Biochemist: A phenylalanine sits on a strand of this target, just past an acidic loop. The target is a discoidin domain-containing protein from Streptomyces, possibly just one domain of it.

Its sequence: MGANPGLYGQEGWTAAATSEESAGEPGGAARAVDNDPYTHWHSDYGAALPQQLSVDTGARQRLAGVRYLPRQDGGINGRVEDYEVLVSADGERWQTVAAGSFPEDRTEFTVPFREVKARHIALKVLSEHGASDTFASVAELDAVRAR

The starting 94-residue minibinder: MSFEEGLRLYRRIKAESRREAARIRDPADFEAVVRRIAERLGLRAELARDPFFEGLSRRRPFTAFVLYLPDDPELGFYLLYFIEERKIASMLIR

Structure prediction before any mutation:
């Protein structure tokens, strides 16, 4: 287990997305919660924004933020620009807890928010830094422990 | 203020910061831009002292300000300037 201080481990997490690219690359949603910075979820090449990556952490957690890591393979497609962070107790009713814009780079970014208890987290991608403004990609999505 | 009302104000703050982005060459320019945006929109601006931003800065140097309504500071509107990259990020936090 190599979890960073302040982050929940990803054991037992499952992920889903509004679309996934599998034919052109191994872009399934699980690639964003596999604790491997060199794999990533990528939305389906034929789909358009907005796209959403959703994660079931397997238990109700006390959350105080999320960590986003952009794709690490040198590609810019789907690097998230405008986003919302959502949480849910049941995976059906969602509450937005943050909104923002990530800078254009490949550095991780932690989005803090006031403590909330939830089982599910989601990153909704509204725009991207890539030129086509159609894709979403995420190398890692992590949850930040409340203190 | 509701989170939806906060999103409308956040979008104005984001738009203002993007309009000024080309003029920002260092942290002092960034602070001046933040202060102008705050004055224009009736907000207070302060250096952000949230522990989460301290953790973020260990990986890359930045300056951050929180903007908020004096009477209703529950929602935090943040502008960050990454000094080495010369890039701005923005966010709204509940």
């Amino acid at each position: 287990m190599g979890a960073n201080p302040g982050l929940y481990g990803q054991e037992g997490w499952t992920a889903a997305a509004t679309s996934e690219e599998s034919a052109g690359e191994p872009g399934g949603a699980a690639r964003a919660v596999d604790n491997d910075p060199y794999t990533h979820w990528h939305s389906d090449y034929g789909a358009a924004l907005p796209q959403q990556l959703s994660v079931d952490t397997g238990a109700r957690q006390r959350l105080a933020g999320v960590r986003y890591l952009p794709r690490q393979d040198g590609g810019i497609n789907g690097r998230v620009e405008d986003y919302e962070v959502l949480v849910s107790a049941d995976g059906e009713r969602w509450q937005t807890v943050a909104a923002g814009s990530f800078p254009e780079d490949r550095t991780e970014f932690t989005v803090p928010f006031r403590e909330v208890k939830a089982r599910h987290i989601a990153l909704k991608v509204l725009s991207e830094h890539g030129a086509s403004d159609t894709f979403a990609s995420v190398a890692e999505l992590d949850a930040v422990r409340a203190r | 203020m509701s989170f939806e009302e906060g999103l409308r104000l956040y979008r104005r703050i984001k738009a203002e910061s993007r309009r000024e982005a080309a003029r920002i060459r260092d942290p002092a320019d960034f602070e001046a831009v933040v202060r102008r945006i705050a004055e224009r929109l009736g907000l207070r601006a302060e250096l952000a002292r949230d522990p989460f931003f301290e953790g973020l800065s260990r990986r890359r140097p930045f300056t951050a300000f929180v903007l908020y309504l004096p009477d209703d500071p529950e929602l935090g509107f943040y502008l960050l300037y990454f000094i080495e990259e010369r890039k701005i990020a923005s966010m709204l936090i509940r």

Structural biologist: That phenylalanine is F109. Nearby, the binder's fourth strand pairs with target A99 and S101, and its first helix reaches target E81 and D82. Every structure and binding effect here is computed, not measured.

Biochemist: Does T63I+E85D+I93F improve binding?

Structural biologist: Yes, by prediction, and it becomes the parent, the best design so far. On the fourth strand, F93 keeps isoleucine's contacts with target P112 and F113 and adds A98, plausibly because a ring covers more nonpolar surface. Binder position 63 makes no steady contact, and D85 still faces like charge at target D105. No swap can be credited alone.

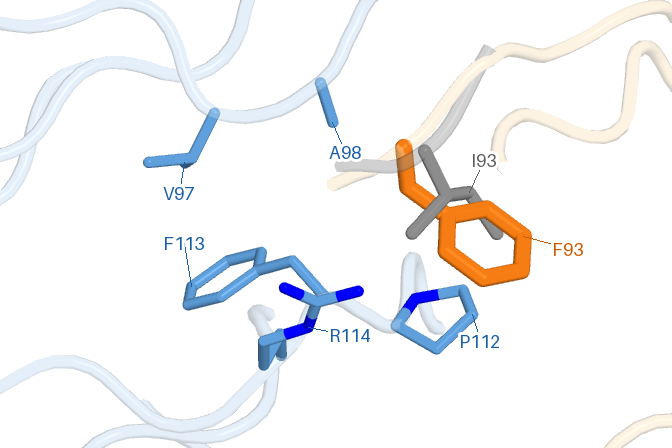
I93F beside target A98, P112 and F113, with the old side chain gray, the new one orange and target residues blue. These views use one predicted model apiece and draw its polar contacts as dashes; the text counts only contacts that most of the models share.

Biochemist: If I drop F3H+A89L from the panel, do I miss a better binder?

Structural biologist: No, predicted binding falls steeply, and the mutant has no reliable placement. In the parent, F3 on the first helix lies against target T96 and V97, and A89 against target F109. Histidine may be too polar, or leucine too bulky.

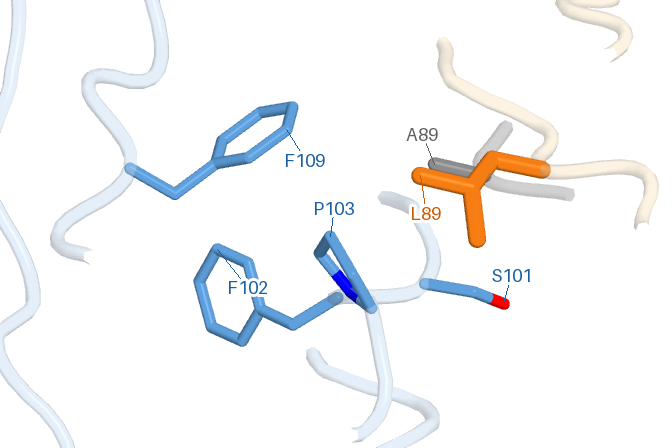
A89L near target S101, P103 and F109.

Biochemist: Does K14E+L56A+L80F hold the target as well as the parent?

Structural biologist: No, it is modelled to hold far less well. The binder's K14 forms a salt bridge with target D82, so glutamate probably turns attraction into repulsion. Its shortened loop residue 56 also leaves target F109 and T110, while position 80 only grazes F109 either way.

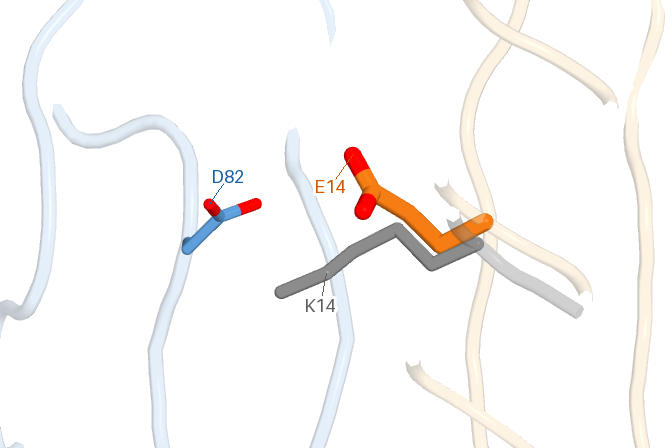
K14E next to target D82.

Biochemist: Tell me plainly whether F3D+F52R+L92A+F93R helps or harms.

Structural biologist: It harms predicted binding severely, leaving no trustworthy complex. The parent's F3 covers target T96 and V97, while its F52 and F93 meet at target P112. Putting charges on these largely nonpolar patches is probably costly.

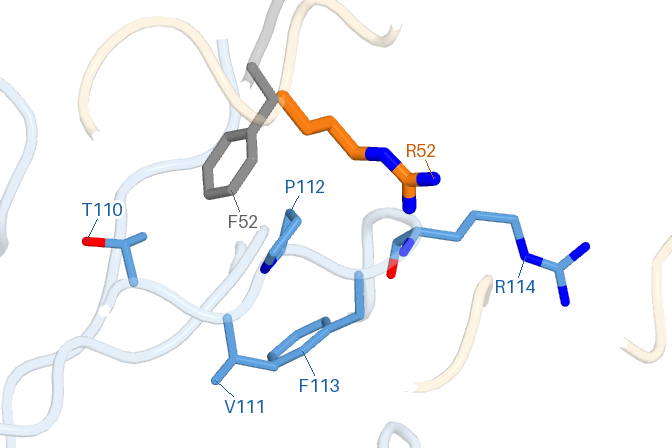
F52R near target T110, V111 and P112.

Biochemist: Is R18V+F52M bad news for binding?

Structural biologist: Yes, very bad in the prediction. Valine cannot replace the helix arginine's salt bridges to target E81 and D82 or its hydrogen bond to S101. In the binder's loop, M52 keeps target P112 but loses T110. I suspect the lost charge pairing, though neither swap is isolated.

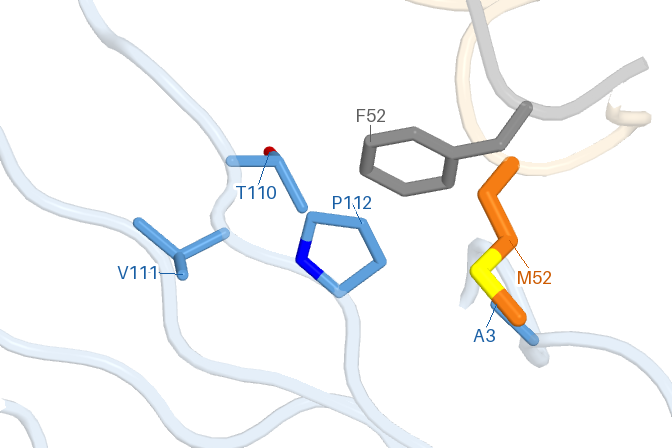
F52M beside target T110 and P112.

Biochemist: How would F52Y+E54A+L92M+R94K change engagement?

Structural biologist: It greatly weakens computed engagement. The terminal R94 touches target Q95 and V97 and hydrogen-bonds to the backbone of T96, V97 and R114; lysine retains only the R114 bond, perhaps loosening the strand's end. The binder's Y52 loses target T110, M92 preserves the backbone pairing with A99, and position 54 stays off the interface.

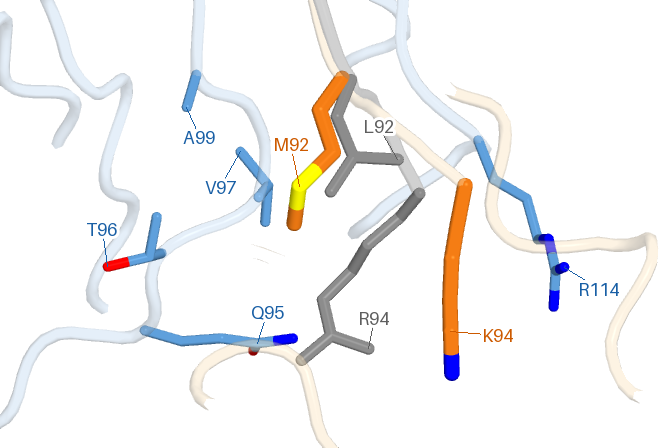
R94K and L92M near target Q95, V97, A99 and R114.

Biochemist: Does L7Y+Y10W+R18N+P51M improve binding?

Structural biologist: No, predicted binding is worse. On the helix, Y7 settles against target A99, but W10 gives up that residue and tyrosine's hydrogen bond to the target S101 backbone. The binder's N18, neutral and shorter, loses target E81 and D82. The new packing apparently cannot repay these losses. Position 51 has no steady contact.

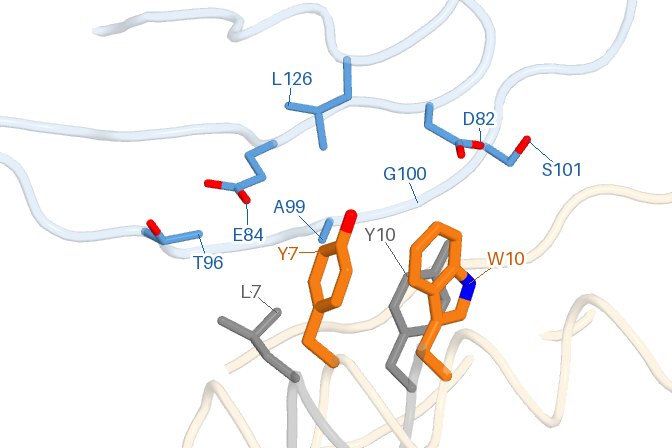
Y10W and L7Y near target A99, G100 and S101.

Biochemist: Would skipping K87R+S90P mean missing a better binder?

Structural biologist: Yes, it is predicted to bind better and becomes the parent. Both swaps lie on the fourth strand. R87 gives up lysine's contact with target P103 but forms salt bridges to E81 as well as E104, while the binder's R18 releases E81. P90 keeps the backbone bond to target S101 and now also rests against it. Proline can still accept a hydrogen bond through its carbonyl, which may explain the fit.

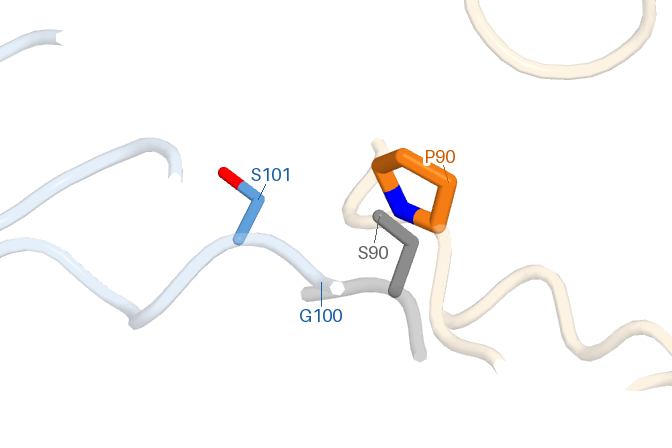
S90P beside target G100 and S101.

Biochemist: Does F3S+R59M+R60L+L92Q still hold on as well?

Structural biologist: No, the computed hold is much poorer, with no dependable binding position. The parent's loop arginines, R59 and R60, pair with target E108 and D105, which uncharged replacements cannot do. Serine also removes the ring lying on target T96 and V97. Either loss could contribute.

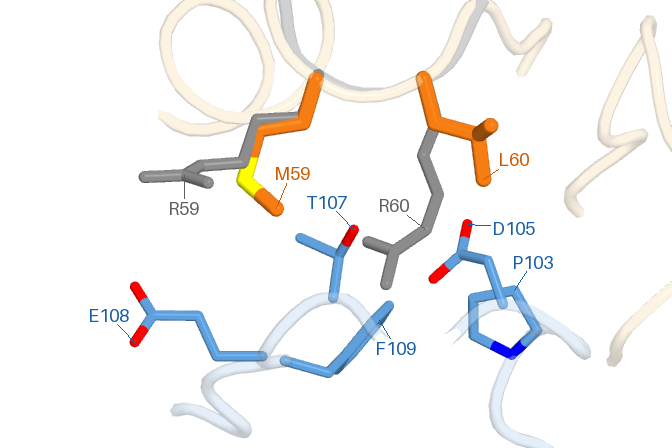
R60L and R59M near target D105, T107 and E108, with the mutant laid onto the parent's pose.

Biochemist: Does Y10W+L56F+M91T+F93W help or harm?

Structural biologist: It does major harm in the model, which cannot place it with confidence. The parent's M91 spans target F109, V111 and P112, a long reach for threonine. The other swaps enlarge side chains already touching the target, so crowding is also possible.

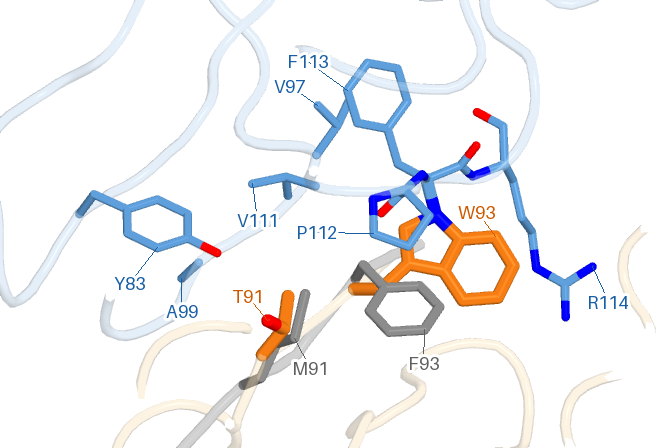
F93W and M91T near target V111, P112 and F113.

Biochemist: Is F52I+S57E bad news?

Structural biologist: Yes, predicted binding declines. The binder's I52 keeps target T110 and P112 and adds V144, while E57 makes no steady contact. Across the interface, its L7 loses target T96 and its Y10 loses A99 and G100, so a shift in seating may be the cost.

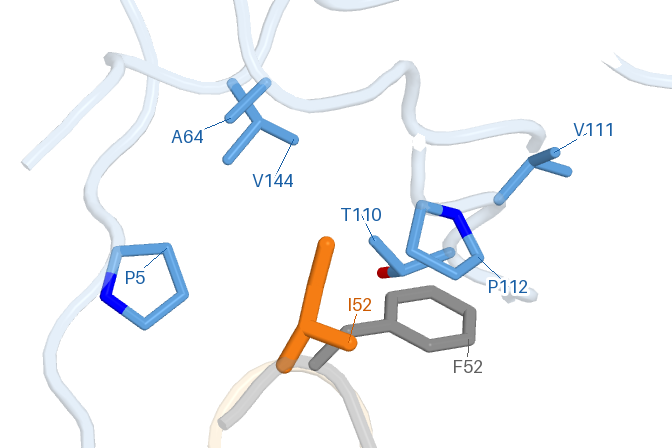
F52I near target T110, P112 and V144, with the parent laid onto the new pose.

Biochemist: What would S2T+F52I+S57E do to engagement?

Structural biologist: It weakens predicted engagement. Binder position 2 stays away from the target, and threonine offers no rescue. I52 again reaches target V144 while helix contacts slip, now including the salt bridge from binder R18 to target D82.

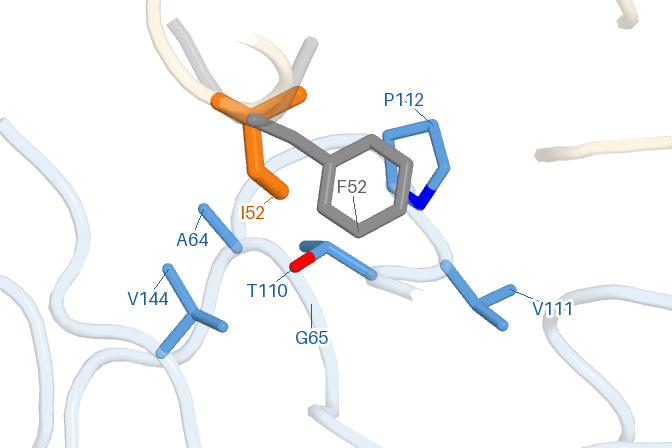
F52I near target T110, P112 and V144, with the parent superposed on this mutant's pose.

Biochemist: Does R44K+F52I+L56P+S57E improve binding?

Structural biologist: Yes, the prediction improves, making this the parent. The contacts hardly explain it: I52 touches only target P112, P56 leaves target F109, and E57 approaches like charge at target E108. Elsewhere, binder D85 gains a hydrogen bond to the target E104 backbone, and F93 gains target V111. Since F52I+S57E alone does worse, the difference lies with R44K, L56P or both. K44 makes no steady contact; proline may reshape the loop.

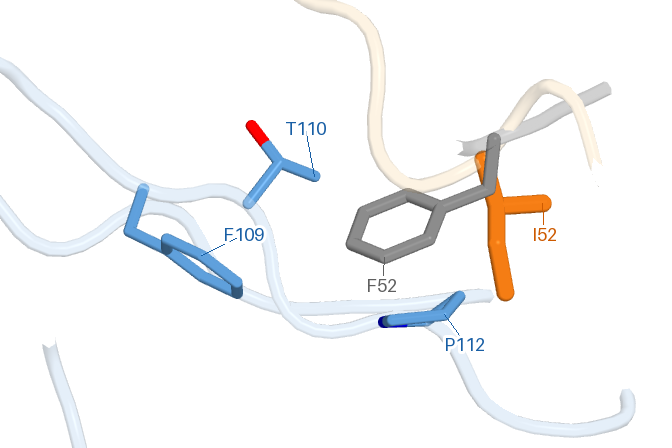
F52I near target F109, T110 and P112.

Biochemist: Would I lose a better binder by leaving out R58T+D85Y+L92M?

Structural biologist: No, binding is expected to drop sharply. The binder's T58 loses arginine's contact with target T107. Its Y85 trades the bond to the target E104 backbone for one to D105 and removes a like-charge pairing, while M92 still pairs with target A99. That sounds tolerable, so the contacts leave the size of the drop unexplained.

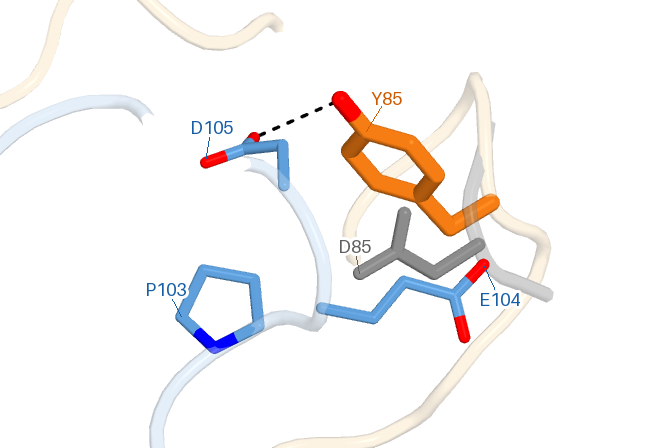
D85Y beside target P103, E104 and D105.

Biochemist: Does L7E+D85K+F93A keep the parent's grip?

Structural biologist: No, the modelled grip is far weaker, and no convincing complex emerges. Alanine removes the ring covering target V111 and P112, and glutamate puts charge where leucine rests on target T96. Lysine might suit the target's acidic loop, but any benefit is hidden here.

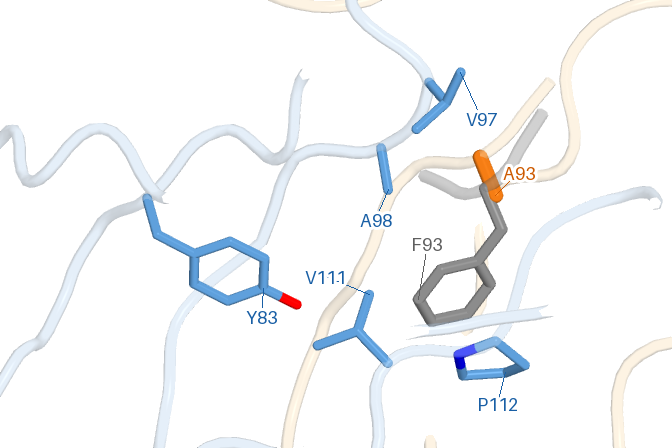
F93A near target V111 and P112.

Biochemist: Plainly, does D85W+P90T+F93W help or harm?

Structural biologist: It harms predicted binding greatly, and its placement is uncertain. Tryptophan may be too large at target E104, where the parent's D85 binds, or at V111 and P112, where its F93 lies. Threonine also removes proline's restraint beside target S101.

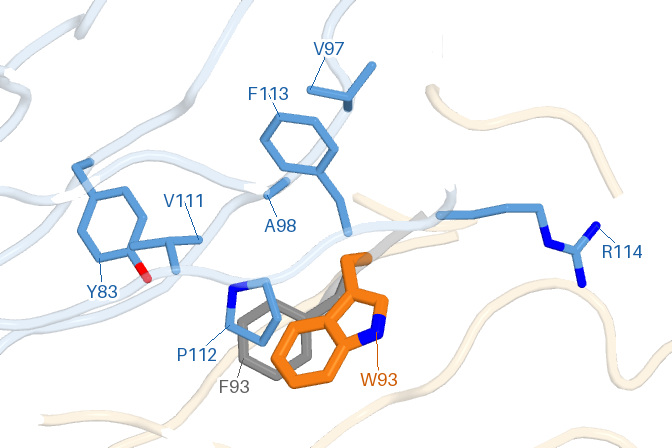
F93W near target V111, P112 and F113.

Biochemist: Should I expect bad news from E74M+F93L?

Structural biologist: Yes, a large predicted loss. The binder's loop residue M74 gains a backbone hydrogen bond with target R114, which glutamate only brushes. Its L93 keeps target P112 but loses V111, suggesting that leucine fills this patch less well, though E74M may share the blame.

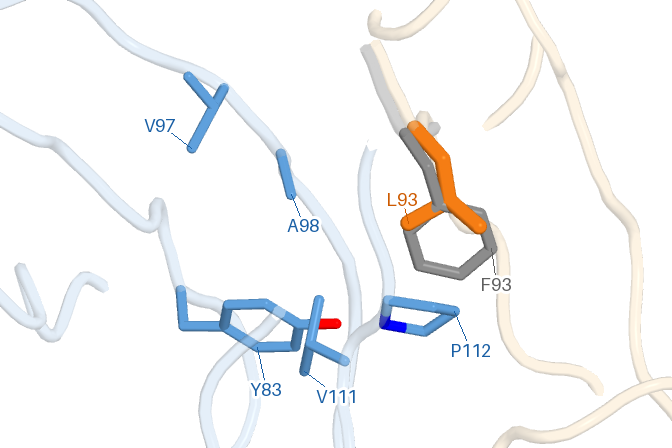
F93L near target V111 and P112.

Biochemist: Which design comes out best overall?

Structural biologist: The one carrying R44K+F52I+L56P+S57E+T63I+E85D+K87R+S90P+I93F. It is predicted to bind far better than the start, with a confidently modelled interface.

Its sequence: MSFEEGLRLYRRIKAESRREAARIRDPADFEAVVRRIAERLGLKAELARDPIFEGPERRRPFIAFVLYLPDDPELGFYLLYFIEDRRIAPMLFR

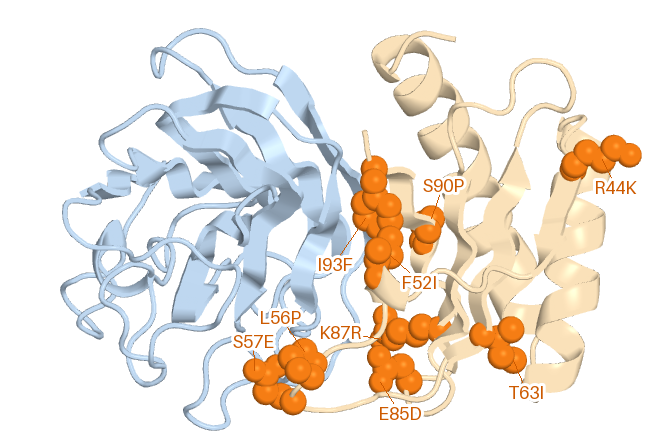
The final complex, with the target pale blue, the binder pale orange and side chains that differ from the start as orange spheres.

Biochemist: So what does this target want from a binder?

Structural biologist: The predictions favor backbone pairing from binder positions 90, 92 and 94 to target S101, A99, V97 and R114, with proline fitting at 90 and arginine at 94. Nonpolar side chains flank that strand: binder F3 and L7 at target T96, Y10 at A99, F82 and M91 at F109, and I52 and F93 at P112. Positive charges meet the acidic rim: binder K14 and R18 at target D82, R87 at E81, and R60 at D105.

They disfavor mutants that strip or reverse those charges, put polar residues at binder position 3, or replace F93 with something smaller, larger or charged. Because the swaps come in groups, each single-position preference remains an inference.